Mutating a minibinder against an acyl carrier protein

One conserved serine holds the arm on which an acyl carrier protein carries its cargo, and that serine borders the site studied here. The target is the acyl carrier protein from Nevskiaceae, and the binder is a helical miniprotein of 92 residues. Every structure and binding outcome below comes from prediction, and none has been measured.

Target sequence: MSTPTQAEIFEQIKVLLVELFETDPAKITLEAKLYEDLEIDSIDAIDLILKLKDYTGKKVRPEDFKHVRSVNDVVVAVESLFAAVPATPSSPQ

Starting binder: GDDDDDDDDARRRRRRILRKLERLLDIIERNLPESAADDLAREIKQAMAGADDDDDIDRLIRLIRRLVEYVVDDDIRELFQEAVDDIADGRR

Predicted complex (target, then binder):
Amino acid sequence: MSTPTQAEIFEQIKVLLVELFETDPAKITLEAKLYEDLEIDSIDAIDLILKLKDYTGKKVRPEDFKHVRSVNDVVVAVESLFAAVPATPSSPQ
Amino acid sequence: GDDDDDDDDARRRRRRILRKLERLLDIIERNLPESAADDLAREIKQAMAGADDDDDIDRLIRLIRRLVEYVVDDDIRELFQEAVDDIADGRR
Repeated sequence: MSTPTQAEIFEQIKVLLVELFETDPAKITLEAKLYEDLEIDSIDAIDLILKLKDYTGKKVRPEDFKHVRSVNDVVVAVESLFAAVPATPSSPQ
Repeated sequence: GDDDDDDDDARRRRRRILRKLERLLDIIERNLPESAADDLAREIKQAMAGADDDDDIDRLIRLIRRLVEYVVDDDIRELFQEAVDDIADGRR
């Protein structure tokens, strides 16, 4: 309930990509590859990850984003950050 | 050797590397503890402004690696360490 949906996360990532890198919003699809399609290099990715840390308020590790290649990969990684921490008492599920 | 292409390529590559280091330095400084490494950060900025050749870039990389050690958050520090390493490997 307190976790944003993938659609909400995608919209926030889109905002960040436009703000940080002036990426054309029309190019930002879930299938878009960060480097090949959006020209986001390794330093750009660092800045994005730090903004995602601020957005989520969660602990972020380099390995959480090591294999991220597409925008969808970012959405899934961020979703996992939100899901992993919010309410531990119900987590034996 | 003495090829103009090699010298011109090396100069363009060094400029790209310097811009990457400058971008990374800005991000690192935003993530340092208050007043940590002020002298080192100042030294790096001066070295970056005067950087011209590969020895200057090697020195910058070494200094920036030292600066990263002042980052307290383990996750952020590792992220910066990998970024510096990637830039350094791309030079070679």

The serine is the target's Ser42, flanked by Asp41 and the nonpolar Ile43. Its helix continues through Asp44, Ile46, Asp47, Ile49, Leu50 and Lys53, and a stretch from Lys59 to Pro62 lies alongside. The binder faces this surface with helices 1 and 4. Each mutant is built on the best design so far and compared with it.

The first mutant combines G1S, E82L and D89A. The binder's Glu82, in helix 4, rests on the target's Pro62, while Gly1 and Asp89 make no lasting contact. The prediction reads as a probably neutral change. Leu82 meets the same proline, and the other new residues stay clear of the target. The starting design is retained.

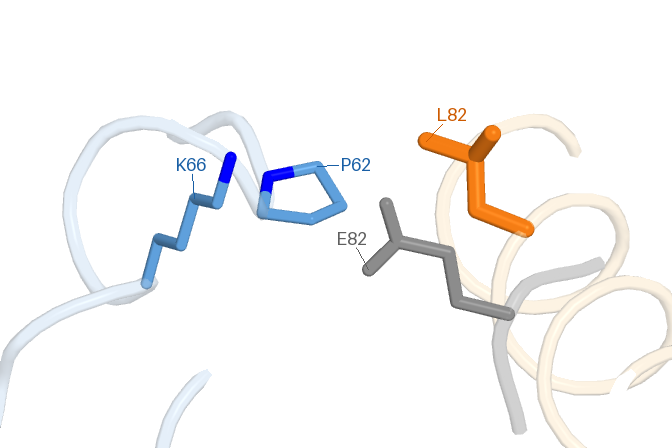
E82L near the target's Pro62 and Lys66, with the old side chain in gray, the new one in orange and target residues in blue. In every panel, a dashed line is a polar contact in that particular model; the description keeps to bonds found in a majority of the models.

Next come D75Q, L79Y and A83Y, all in helix 4. Asp75 forms a salt bridge with the target's Lys59 and touches Val60, Leu79 nestles among Ile46, Ile49, Leu50 and Pro62, and Ala83 meets Ile46. The model reports severely impaired binding, and cannot place the binder reliably. Two bulky rings may overcrowd this face, though the lost charge could also matter. The mutant is discarded.

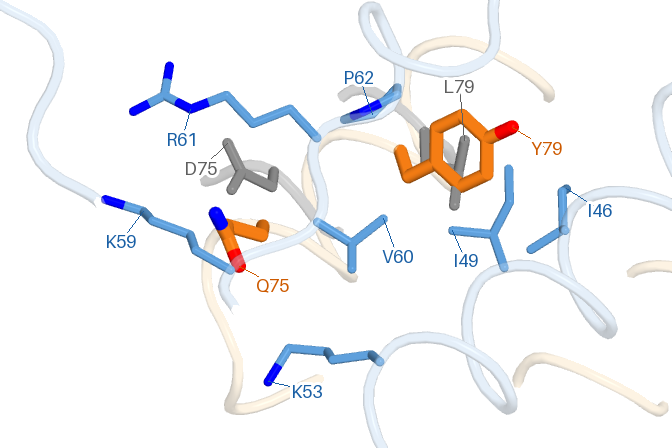
L79Y and D75Q, with target residues including Ile46, Ile49, Lys59 and Pro62.

Another mutant carries K20R, R23K and L79F. In helix 1, Lys20 and Arg23 both lean on the target's Ile43, and Arg23 pairs with Asp41 and Asp44. Leu79 occupies the nonpolar patch just described. With these mutations, the binder is expected to grip more tightly. Lys23 keeps the salt bridges, Arg20 only grazes Ser42 and Ile43, and Phe79 reaches Val60 and Arg61 while still touching Ile49 and Pro62. The ring may fill that space better, but its contribution is not isolated. All three mutations are carried forward.

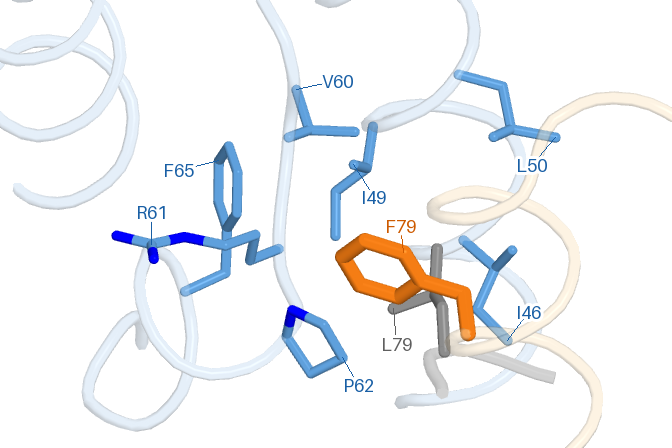
L79F among the target's Ile46, Ile49, Leu50, Val60, Arg61, Pro62 and Phe65.

F79Y adds a hydroxyl to the ring lying against the target's Ile49, Val60, Arg61 and Pro62. Predicted binding is compromised. Tyr79 keeps these neighbors and even gains a hydrogen bond to the backbone of Arg61. A plausible explanation is that the bond does not repay the cost of stripping water from a polar group in a greasy spot. Phe79 stays.

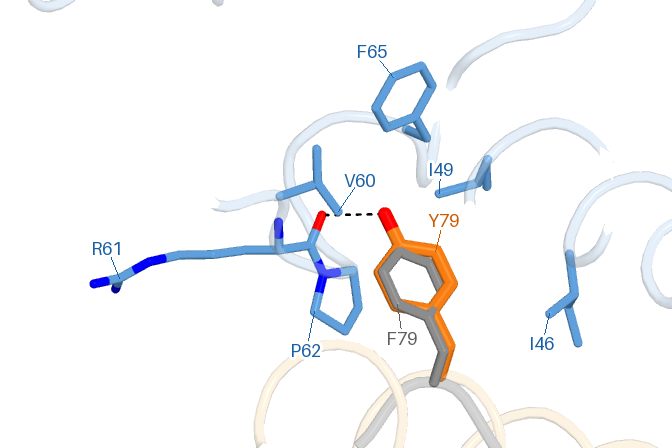
F79Y beside the target's Ile49, Val60, Arg61 and Pro62.

I27L alters a helix 1 residue that currently touches the target's Ile43 and Asp47. Against the best design so far, its computed binding is judged better. Leu27 keeps Asp47 and trades Ile43 for Ile46. Leucine branches farther from the backbone than isoleucine, which may fit this surface better and generally suits a helix. The mutation is kept.

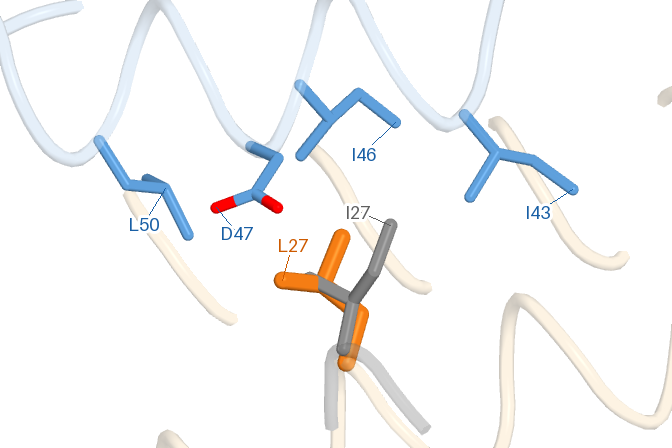
I27L with the target's Ile43, Ile46, Asp47 and Leu50.

F79R and I87V arrive together. In the current model, Phe79 spans the target's Ile46, Ile49 and Val60 through Pro62, while Ile87, farther along helix 4, only brushes Ile43. This is probably a much worse binder, by the prediction. Arg79 retains only Pro62, with a hydrogen bond to its backbone, and the binder's Asp75 loses its links to Lys53, Lys59 and Val60. Val87 still brushes Ile43. A charge in the nonpolar patch is the likelier culprit, and neither mutation is kept.

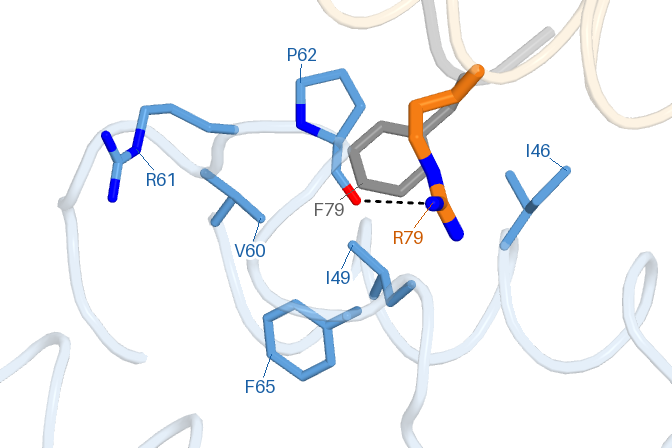
F79R with the target's Ile46, Ile49, Val60, Arg61 and Pro62.

The next mutant has R30H, E78M and F80L. Arg30, in helix 1, forms a salt bridge with the target's Asp47. In helix 4, Glu78 touches Pro62 near the like-charged Glu63, and Phe80 covers Ile46 and Leu50. Modelled binding is sharply impaired. Met78 still meets Pro62, but His30 drops out of contact and Leu80 just skims Ile46. Losing the salt bridge and the ring's coverage probably outweighs any relief from charge repulsion. The set is dropped.

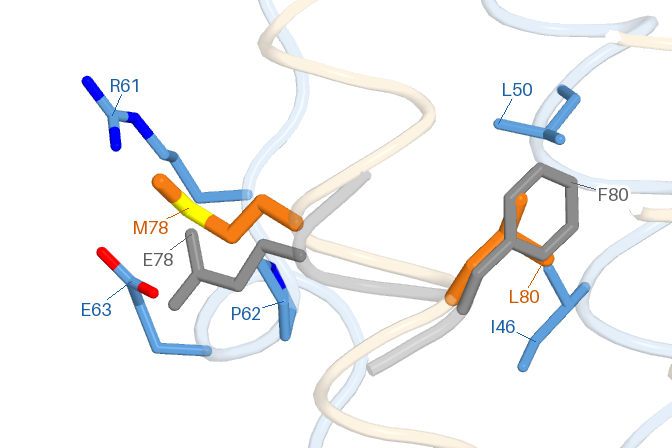
E78M and F80L near the target's Ile46, Leu50, Pro62 and Glu63.

R20F, D75Y and E82W each introduce an aromatic ring. Arg20 lightly touches the target's Ser42 and Ile43, and Glu82 rests on Pro62. Asp75 pairs with Lys53, contacts Lys59 and hydrogen-bonds to the Val60 backbone. The binder is now predicted to hold far more loosely, and no trustworthy arrangement of the complex emerges. Large rings may be poor substitutes for charges at the rim of the interface, but blame cannot be assigned to any one. None is retained.

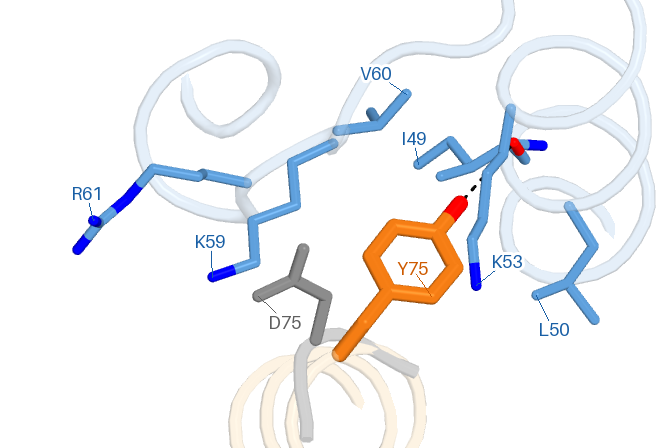
D75Y with target residues including Lys53, Lys59, Val60 and Arg61.

N31Q lengthens a helix 1 side chain that just reaches the target's Leu50. According to the model, binding would probably suffer. Gln31 settles more fully on Leu50, but the binder's Asp75 lets go of Lys59 and Val60. The local gain may come at the price of a shift elsewhere, so Asn31 remains for now.

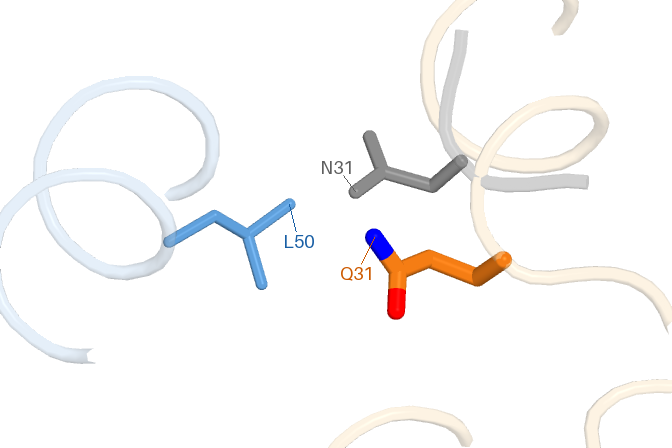
N31Q next to the target's Leu50.

Then come D5E, E82L and A83G. Asp5, early in helix 1, has no target partner, Glu82 lies on the target's Pro62, and Ala83 grazes Ile46. The mutant's predicted binding is judged better. Glu5 remains uninvolved, Leu82 keeps Pro62, and Gly83 lightly meets Ile43 and Ile46. The binder's Arg20 now pairs with Asp41, Asp86 hydrogen-bonds to Ser42 and Ile87 sits firmly on Ile43, although Asp73 and Asp75 lose their salt bridges to Lys53. Removing a methyl group may let helix 4 settle closer. E82L appeared earlier in a neutral mutant, but that does not isolate A83G. All three go forward.

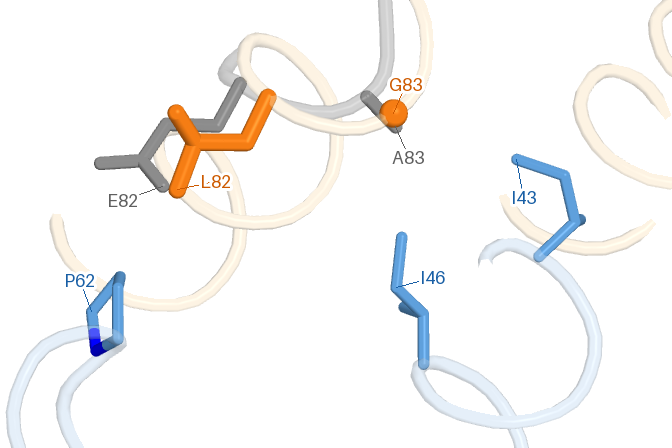
E82L and A83G with the target's Ile43, Ile46 and Pro62.

N31Q is now paired with Q46R. The binder's Asn31 still only skims the target's Leu50, and its Gln46, in helix 2, makes no lasting contact. The prediction marks this as probably a better binder. Gln31 again lies on Leu50, and Arg46 stays off the target. The binder's Arg20 and Lys23 gain contact with Ile43, and Lys23 gives up Asp41 while leaning on Asp47. Since N31Q alone fared worse earlier, the difference may lie in the changed background or in Arg46, whose charge could suit an acidic target from a distance. Both are kept.

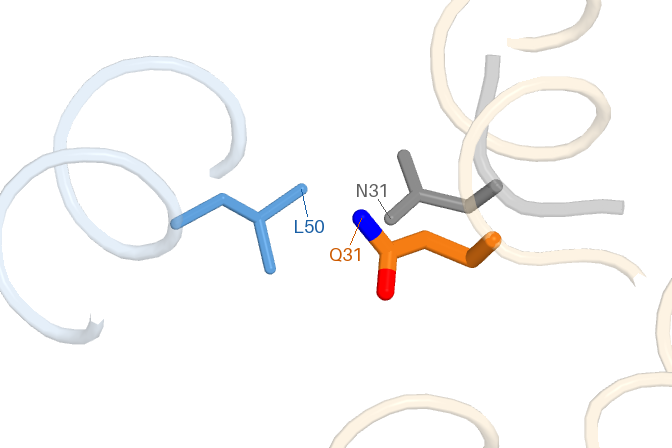
N31Q beside the target's Leu50.

I57L changes a helix 3 residue that does not engage the target. The model returns essentially unaltered binding. Leu57 makes no contact either, as might be expected for a conservative swap away from the interface. Ile57 stays.

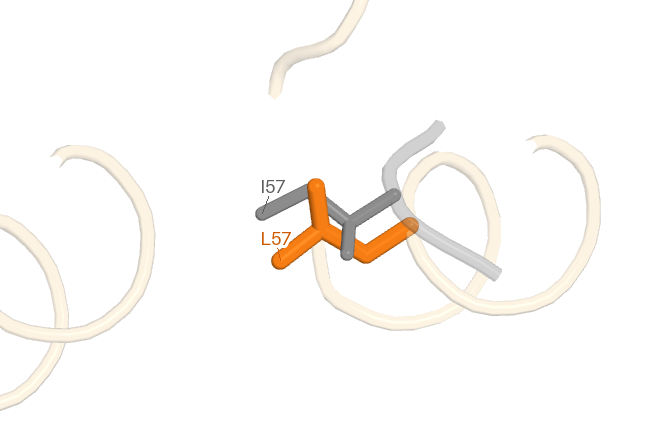
I57L, with no target residue close enough to draw.

I87A trims the side chain that now sits on the target's Ile43. Once it is made, the expected grip is looser. Ala87 loses touch with the target, and the binder's Lys23 also loses its salt bridge with Asp47. A sizeable nonpolar group seems to be needed to cover Ile43, and Ile87 is retained.

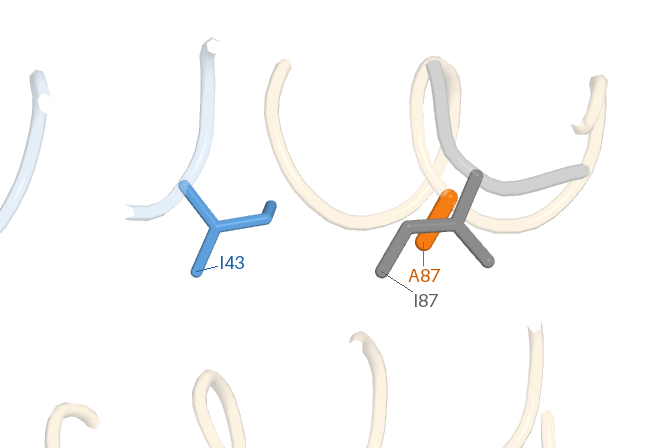
I87A near the target's Ile43.

D86E extends the helix 4 acid that hydrogen-bonds to the target's Ser42. Modelled binding is compromised. Glu86 makes the same bond, so the contacts do not explain the result. A longer, more flexible side chain may cost more to hold in place. Asp86 stays.

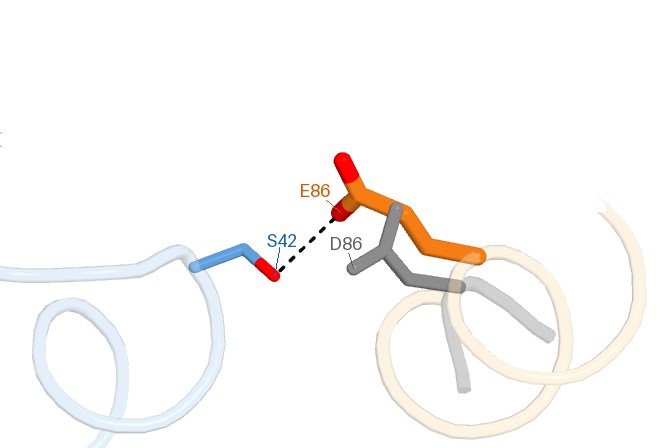
D86E beside the target's Ser42.

Q81R adds a positive charge at a helix 4 position with no target partner. Its computed binding is judged about equivalent. Arg81 finds no partner either. The binder's Gln31 slips off Leu50 and Arg30 comes near the target's Lys51, apparently at little cost. The mutation is not adopted.

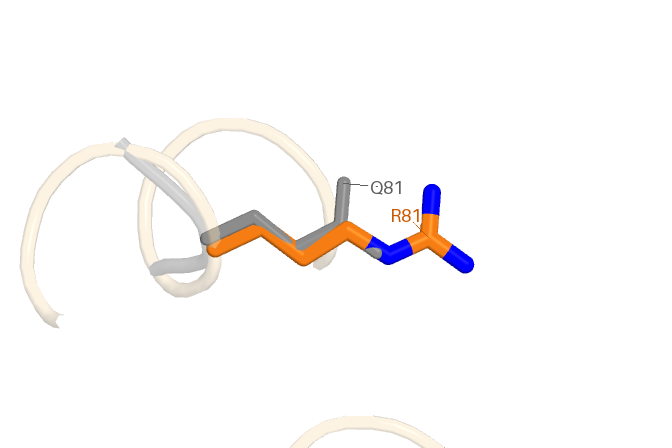
Q81R, with no target residue within drawing range.

D9Q, D52E and D74A alter acids in helix 1, a loop and helix 4, none of them in steady contact with the target. The forecast is a probably neutral change. The replacements also stay clear, and the binder's Arg30 again approaches the target's Lys51. Shedding negative charge at these positions brings no evident benefit, so the best design so far stands.

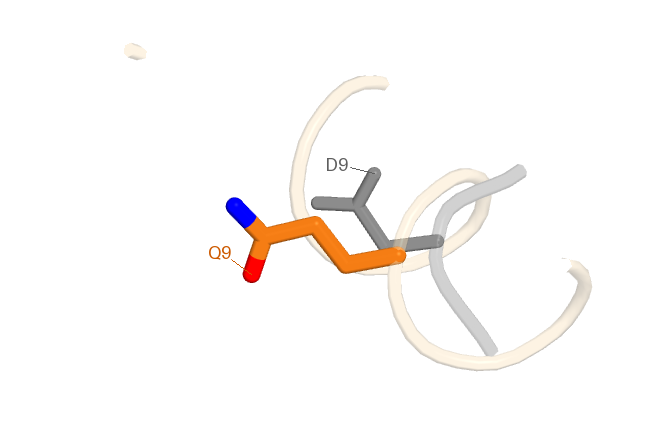
D9Q, with no nearby target residue to show.

D2H, L40F and G90Q affect the opening loop, helix 2 and the far end of helix 4, where the old residues make no lasting target contact. The model indicates much the same binding. None of the new side chains engages the target, which probably explains the indifference, and they are left out.

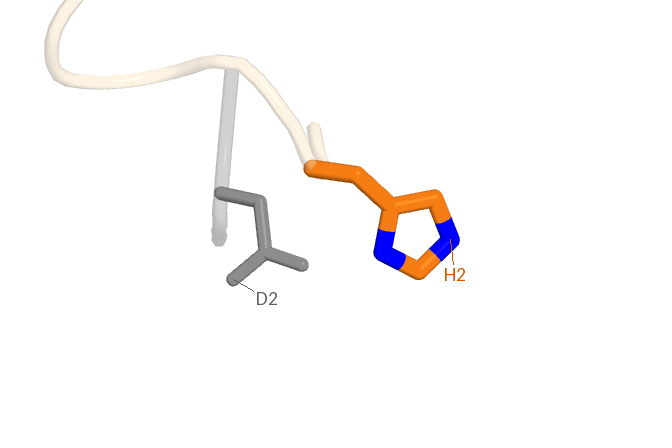
D2H, with no target residue near enough to appear.

The best design overall carries D5E, K20R, R23K, I27L, N31Q, Q46R, L79F, E82L and A83G. It is predicted to bind far better than the starting design, with a confidently modelled interface.

Final binder: GDDDEDDDDARRRRRRILRRLEKLLDLIERQLPESAADDLAREIKRAMAGADDDDDIDRLIRLIRRLVEYVVDDDIREFFQLGVDDIADGRR

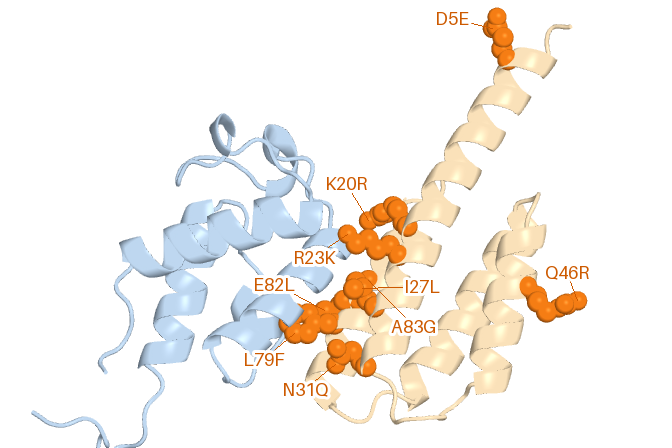
The final complex, with the target in pale blue, the binder in pale orange and side chains that differ from the start as orange spheres.

The predictions favor a nonpolar center on this binder. Phenylalanine at 79 fills the patch formed by the target's Ile49, Val60, Arg61 and Pro62. Phe80 and Leu27 cover Ile46, Phe80 and Ile76 meet Leu50, and Leu24 and Ile87 cover Ile43. Position 83 appears to suit a very small residue, though that rests on combined mutations.

Around this center, the predictions favor complementary polar groups. The binder's Arg20 and Lys23 answer the target's Asp41, Asp44 and Asp47, its Asp75 pairs with Lys59, and the short Asp86 hydrogen-bonds to Ser42. Glutamine at 31 has support only in the later background, alongside Arg46.

The models argue against a hydroxyl or charge at 79, alanine at 87 and glutamate at 86. More tentatively, they disfavor adding several large rings at once, or giving up Arg30 and Phe80 together. Mutants confined to positions away from the target change little, and an extra hydrogen bond or contact does not by itself improve predicted binding.